# Minibinder substitutions against an actinomycete carrier domain-containing protein

The target is a carrier domain-containing protein from Actinomycetes.

Target sequence: MLNDAHITDIVTSAIIDLLGDLHDEHDDIPLDATFAEVGLNSLMLARLVIALETEVGVDPFTGDRSIVDVHTVRELVAVYAEVAGDEQSAALAR

Starting minibinder: SNHREKYLSIFYGKPFNESPALREIGKKFLEKMEAVPDDDSPESRKAYKKAADDAFAEMMKLLRQ

Co-folded model of the target and the binder:
Amino acid sequence: MLNDAHITDIVTSAIIDLLGDLHDEHDDIPLDATFAEVGLNSLMLARLVIALETEVGVDPFTGDRSIVDVHTVRELVAVYAEVAGDEQSAALAR
Amino acid sequence: SNHREKYLSIFYGKPFNESPALREIGKKFLEKMEAVPDDDSPESRKAYKKAADDAFAEMMKLLRQ
């Protein structure tokens, strides 16, 4: 079962992996930081979204939601948690 | 279609933390993404991932210099 804490761990770990040796002081990723503030660039953000689709198992950016409206790590976690929760609810209802 | 649009929107919207060299890597990435068939096939998904992996490797080479 994917919950907010588990998705937070997935997202923050993926960001740390992208940064690698570029950010030696990344013990914790500040959730209220923007992607730019944590040291990501546009290419890293694209790579992150691809990685998260596989790791979380959902794609929240289909239809009317766009990644350009997501600015912070916390917002990214919230988007994945919302969609993952909706899919779990649909599966249980069957 | 939605796979292509989400990656394109990151670059056509408001790119951030870019340099001219990073912008060129991003342009190559977008050209590869636009060349992938707009379907949901396993081959297309592999092509998206490969394009992203190649662009990321090129970026890391640039940033480590």
């Amino acid at each position: 079962m994917l919950n907010d804490a588990h998705i937070t761990d997935i997202v923050t770990s993926a960001i740390i992996d992208l940064l690698g040796d570029l950010h030696d002081e990344h013990d914790d990723i500040p959730l209220d930081a923007t992607f730019a503030e944590v040291g990501l660039n546009s290419l890293m953000l694209a790579r992150l979204v691809i990685a998260l689709e596989t790791e979380v198992g959902v794609d929240p950016f289909t239809g009317d939601r766009s990644i350009v409206d997501v600015h912070t790590v916390r917002e990214l976690v919230a988007v994945y948690a919302e969609v993952a929760g909706d899919e779990q609810s649909a599966a249980l209802a069957r | 279609s939605n796979h292509r649009e989400k990656y394109l929107s990151i670059f056509y919207g408001k790119p951030f933390n870019e340099s001219p060299a990073l912008r060129e890597i991003g342009k190559k990435f977008l050209e590869k993404m636009e060349a992938v068939p707009d379907d949901d096939s396993p081959e297309s998904r592999k092509a998206y991932k490969k394009a992203a992996d190649d662009a990321f490797a090129e970026m890391m080479k640039l940033l480590r210099q």

All structures and effects on binding described here come from computation, not from experiment.

## Trial 1

F16G/F56I is expected to be a weaker binder than the starting design, and no reliable complex emerges. The binder's loop residue F16 originally lies against target F35, A36, L40, N41, S42 and L45, while F56 in helix 3 meets target L18 and R47. Glycine cannot fill the space of a ring, a plausible cause, although the substitutions are not separated. The start remains the working design.

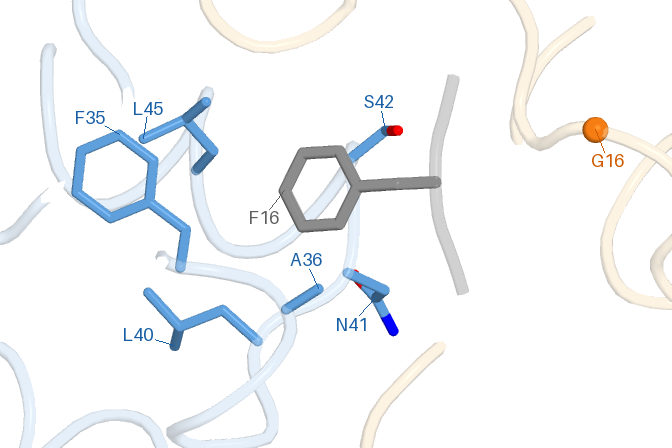
F16G on the earlier pose near target F35, L40 and L45, with the old side chain gray, the new orange and target residues blue. Throughout, dashed lines are the polar contacts of just the one model drawn; the text goes by what most predictions agree on, which may be fewer bonds.

## Trial 2

E18D leaves expected binding about the same. The shorter loop side chain hydrogen-bonds to target S42, which glutamate only grazes, but binder F16 loses its backbone-to-backbone bond to that serine. The gain and loss may cancel, and E18 stays.

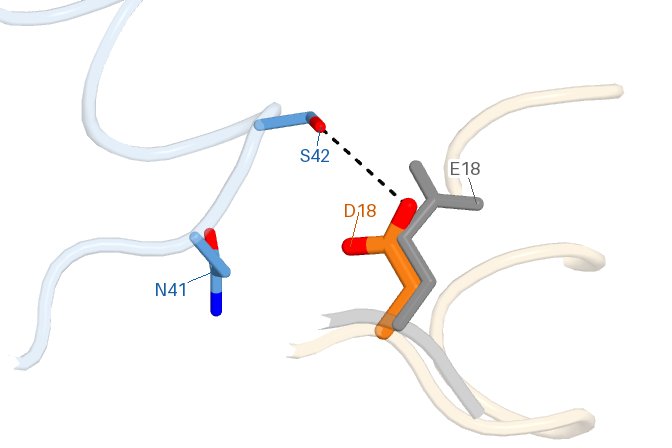
E18D beside target N41 and S42.

## Trial 3

With A55I/F56L/L63Y, the design is expected to be a comparable binder. These helix 3 positions keep their target partners: L43 for position 55, L18 and R47 for 56, and L22 for 63. The face seems to tolerate this reshuffling of hydrophobic bulk, but none of it is adopted.

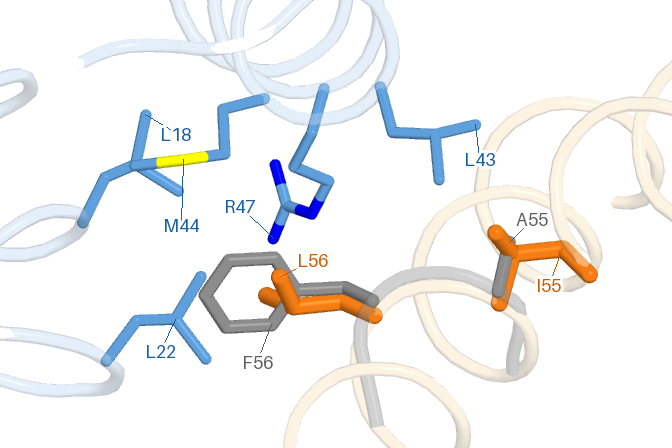
F56L and A55I near target L18, L43 and R47.

## Trial 4

I10L/F11L is expected to be a weaker binder and is set aside. In helix 1, binder I10 rests on target S42, L45, A46 and I67, and F11 on S42 and L43. With two leucines, the binder cannot be placed reliably. Since leucine is also hydrophobic, shape probably matters at one or both positions.

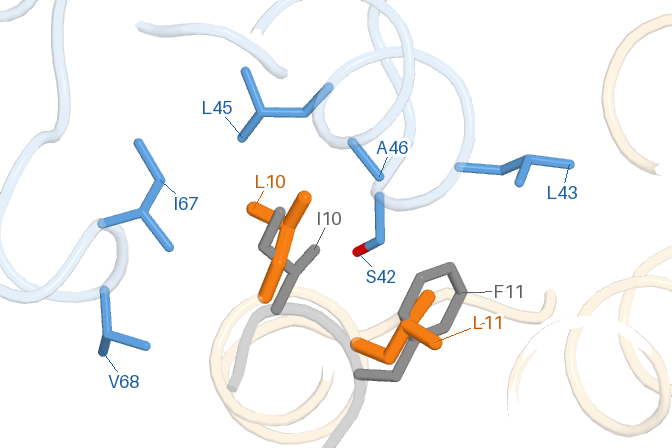
I10L and F11L near target S42, L43, L45 and I67.

## Trial 5

R64H makes little difference to expected binding. At the end of helix 3, both side chains merely brush target D21, so the arginine's charge probably contributes little. The working design is unchanged.

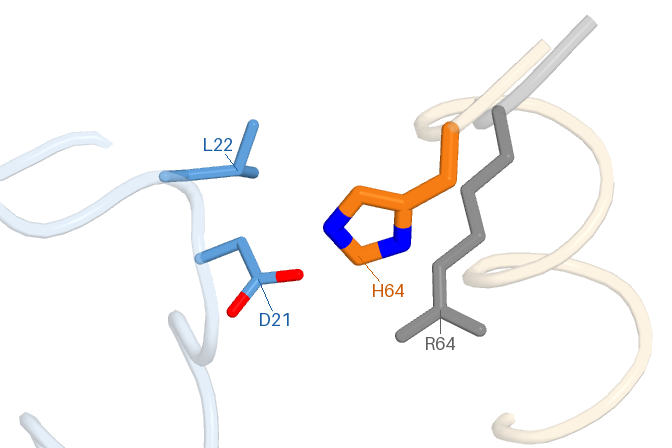
R64H near target D21 and L22.

## Trial 6

K6E/N17H/F29L is expected to be about as strong a binder, but in a different pose. Binder K6 originally forms salt bridges with target E53 and D59, N17 hydrogen-bonds to the backbone of target A36 and L40, and F29 covers target L43 and A46. Afterward, E6 just reaches target H71, and the other two have no persistent partner. The tie therefore does not show that the old contacts are dispensable. The variant is not kept.

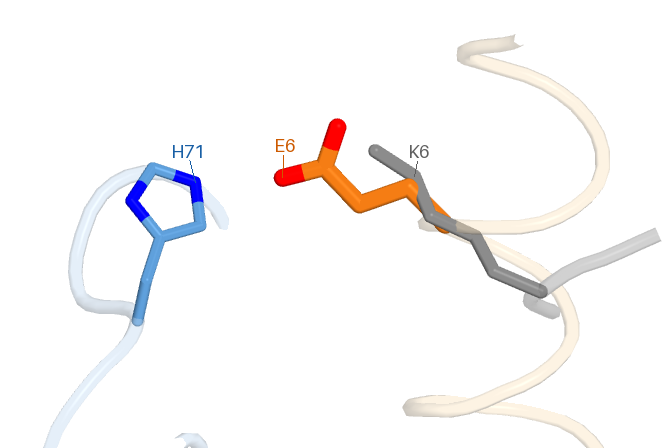
K6E near target H71, with the old binder laid onto the new pose.

## Trial 7

K14Y/R45K/F56I is expected to be a stronger binder and becomes the working design. In the binder's loop, K14 has no lasting contact, whereas Y14 lies against target F35, L45, I67 and V68 and hydrogen-bonds to the backbone of I67 and V70. Binder I56 exchanges target L18 for L43 and M44 while retaining R47. Position 45 stays off the interface. Binder E18 also gains contacts with target N41 and S42 as F16 and N17 lose hydrogen bonds.

Added hydrophobic coverage may explain the gain, but no single substitution can be credited. Because F56I is tolerated here, F16G becomes the likelier cause of the result in trial 1.

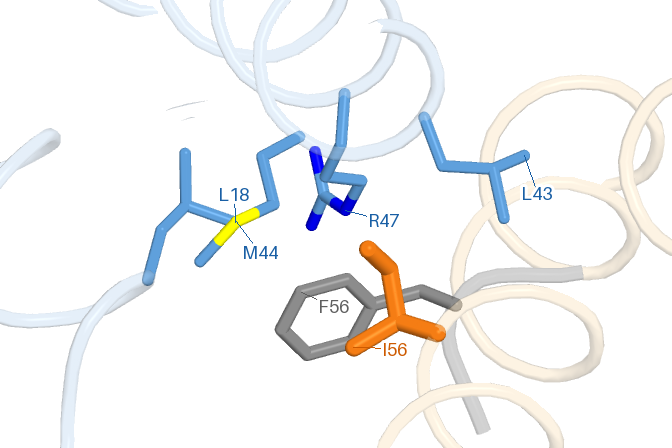
F56I among target L18, L43, M44 and R47.

## Trial 8

A55V is expected to be a weaker binder, so alanine stays. Both residues contact target L43, and elsewhere binder E18 loses target N41. Simple crowding is an unconvincing explanation, since the larger isoleucine was tolerated among other substitutions in trial 3.

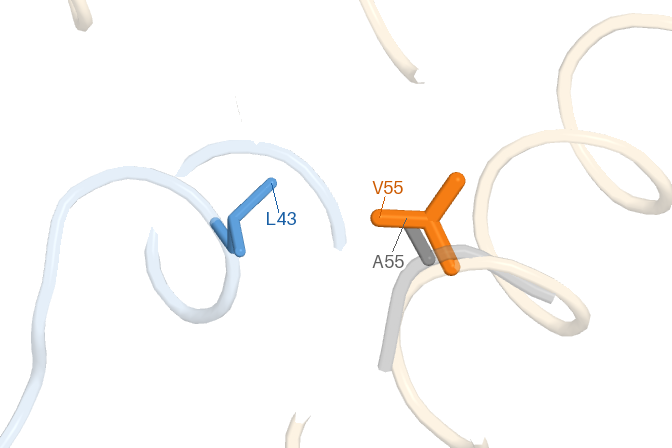
A55V beside target L43.

## Trial 9

Y48R is expected to give a stronger binder and is carried forward. In helix 3, neither side chain does more than skim target I50. Farther along, binder M60 and R64 gain contacts with target D21, while A55 loses target L43. The effect may be indirect, since the contacts at position 48 do not explain it.

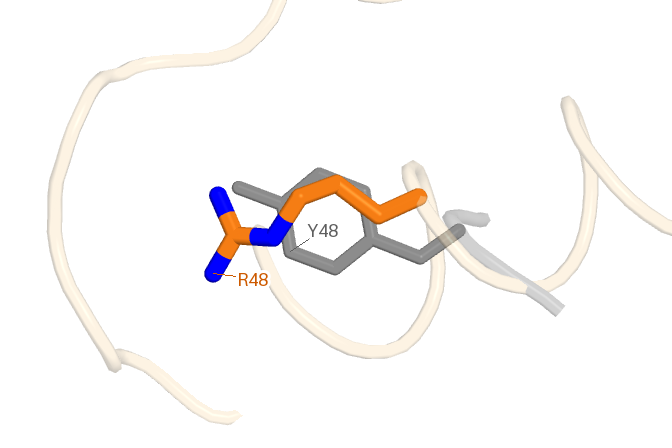
Y48R, with no target residue close enough to be drawn.

## Trial 10

I10N/F29Y is expected to be a much weaker binder and is discarded. The pose changes: binder N10 only grazes target A36, and Y29 has no consistent partner. Both substitutions put polar groups where hydrophobic side chains covered target L43, L45, A46 and I67, which probably makes the original arrangement costly.

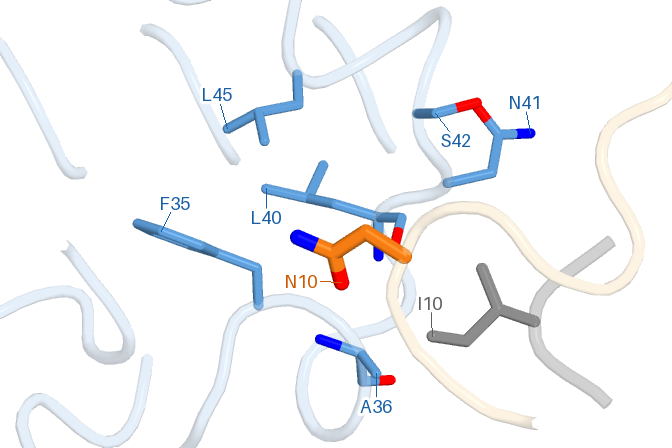
I10N near target A36, S42 and L45, with the old binder laid onto the new pose.

## Trial 11

With L22F, a weaker binder is expected. This helix 2 position still meets target N41 and L43, but binder F16 loses target F35 and L45, and binder D40 approaches the similarly charged target E53. The larger ring may displace the neighboring loop. Leucine is retained.

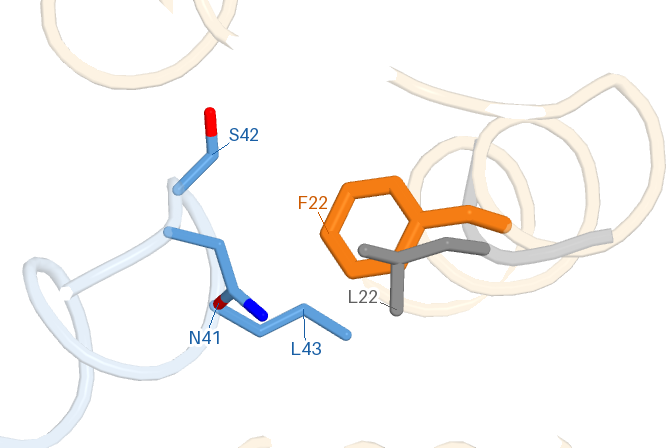
L22F beside target N41, S42 and L43.

## Trial 12

Y14I/M60E is expected to be a stronger binder and becomes the working design. Binder I14 keeps only target V68 from the tyrosine's partners, giving up both hydrogen bonds. Binder E60 no longer touches target D21 and L22, and L63 and R64 also release that patch. These losses do not explain the gain, but they suggest that neither the tyrosine's bonds nor that patch is essential.

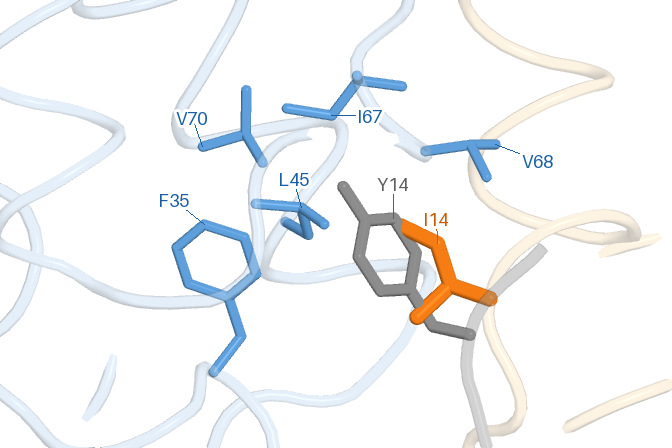
Y14I near target F35, L45, I67 and V68.

## Trial 13

Expected binding is essentially unchanged by E18N. Asparagine keeps a hydrogen bond to target S42, although it loses the bond to that residue's backbone and the contact with target N41. A negative charge appears unnecessary here, but E18 stays.

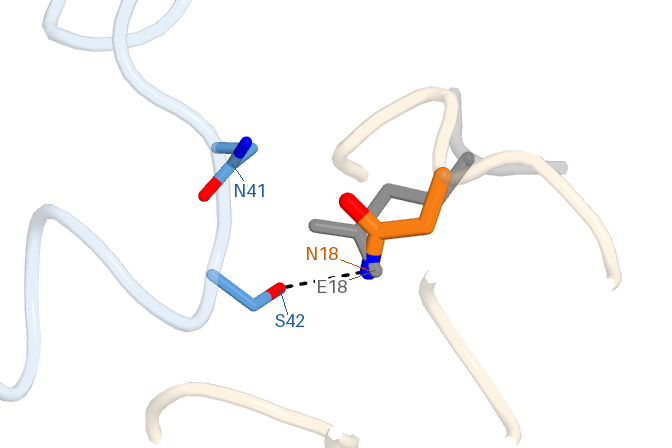
E18N beside target N41 and S42.

## Trial 14

I14W is expected to be a weaker binder and is not kept. Tryptophan extends from target V68 to F35, L45 and I67, much as tyrosine did, but without its hydrogen bonds. Binder F16 meanwhile loses target F35, so the bulkier ring may compete with it for the same surface.

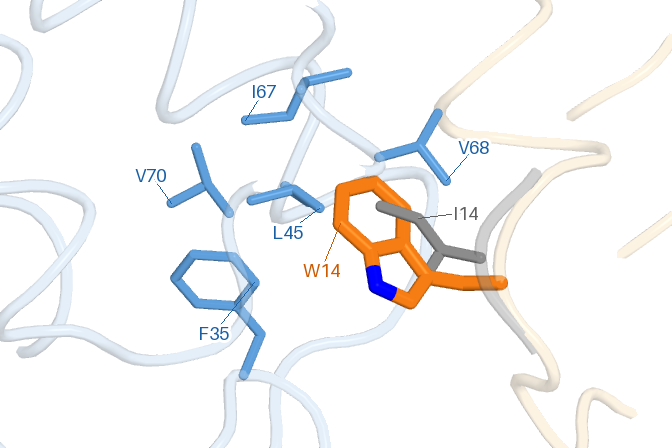
I14W near target F35, L45, I67 and V68.

## Trial 15

H3K/Y7L/I10W is expected to be a far weaker binder, with no dependable pose. Binder H3 is marginal, but Y7 covers target A46 and I50, and I10 sits among S42, L45, A46 and I67. Tryptophan may be too large for that site, though the lost tyrosine ring could also matter. All three are dropped.

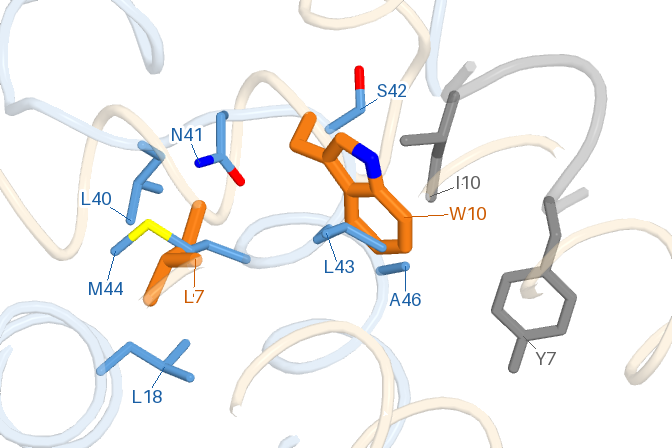
I10W and Y7L on the earlier pose near target S42, L43 and A46.

## Trial 16

A far weaker binder is expected from L22K/R48Y/D53A, which yields no credible complex and is discarded. It puts a charge where binder L22 meets target N41 and L43, undoes the substitution of trial 9, and removes the salt bridge from binder D53 to target R47. Each could contribute.

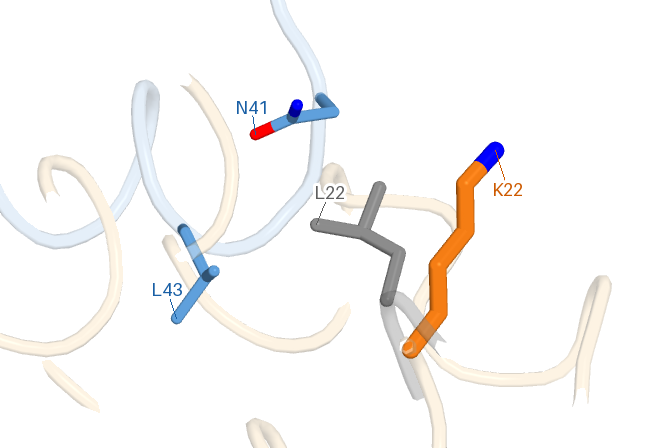
L22K on the earlier pose beside target N41 and L43.

## Trial 17

F11Y/F16M/G26D is also expected to be a much weaker binder, and its placement is uncertain. Binder positions 11 and 26 add a hydroxyl and a charge near hydrophobic target L43, while position 16 loses the ring that spans target F35, L40 and L45. Any of these could disrupt packing, and none is kept.

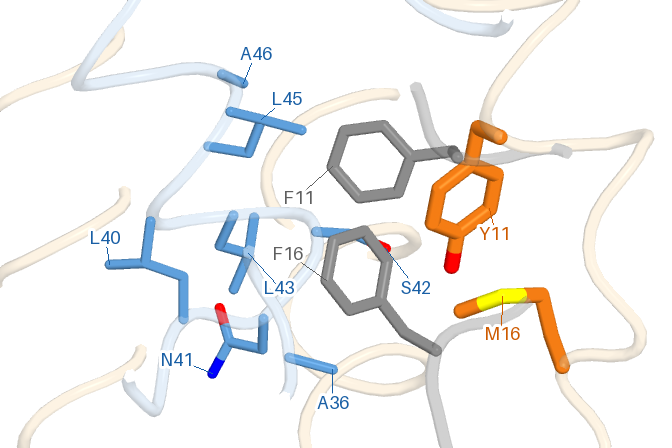
F16M and F11Y on the earlier pose near target L40, S42, L43 and L45.

## Trial 18

K6R alone is expected to make a far weaker binder, leaving no reliable pose. Binder K6 pairs with target E53 and D59 and lies against F61. Arginine preserves the charge, so its broader, flat end group may fit this arrangement poorly, though the contacts cannot confirm this. Lysine stays.

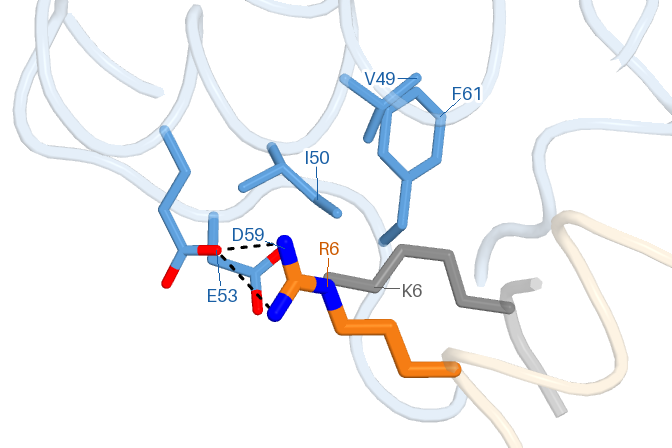
K6R near target E53, D59 and F61.

## What the target favors

The best design is that of trial 12, carrying K14I/R45K/Y48R/F56I/M60E relative to the start. It is expected to be a much stronger binder than the start, and its interface is modelled with confidence.

Final sequence: SNHREKYLSIFYGIPFNESPALREIGKKFLEKMEAVPDDDSPESKKARKKAADDAIAEMEKLLRQ

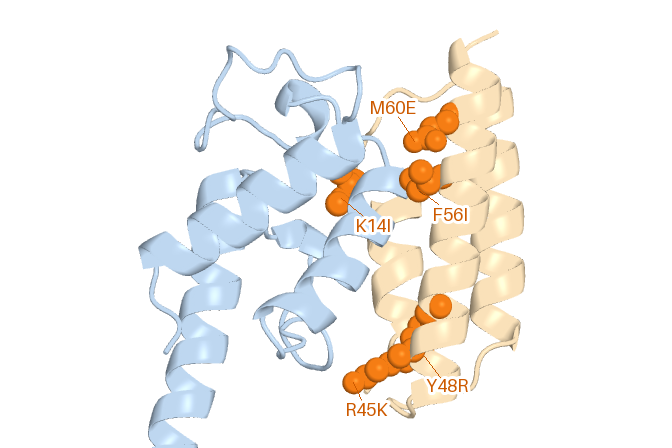
The final complex, with the target pale blue, the binder pale orange and side chains that differ from the start as orange spheres.

The predictions favor close hydrophobic packing around the target helix running from S42 to I50. Binder I10, F11 and F16 cover S42 and its neighbors, with Y7 reaching A46 and I50. Binder L22, I25, F29 and I56 surround target L43, and M59 meets target M44. The preferred set has isoleucine at 10, phenylalanine at 11 and 16, and leucine at 22, although most of this evidence comes from combined substitutions. At binder position 14, isoleucine is favored over tryptophan despite touching less of the target.

Around this core, the predictions favor lysine specifically at binder position 6, facing target E53 and D59, and retain binder D53 opposite target R47. Position 18 accepts several polar side chains that hydrogen-bond to target S42. Arginine is preferred to tyrosine at 48 and alanine to valine at 55, for reasons the contacts leave unclear. The predictions disfavor polar or charged groups on the hydrophobic face and larger rings at binder positions 14 and 22, and they give little reason to pursue target D21 and L22.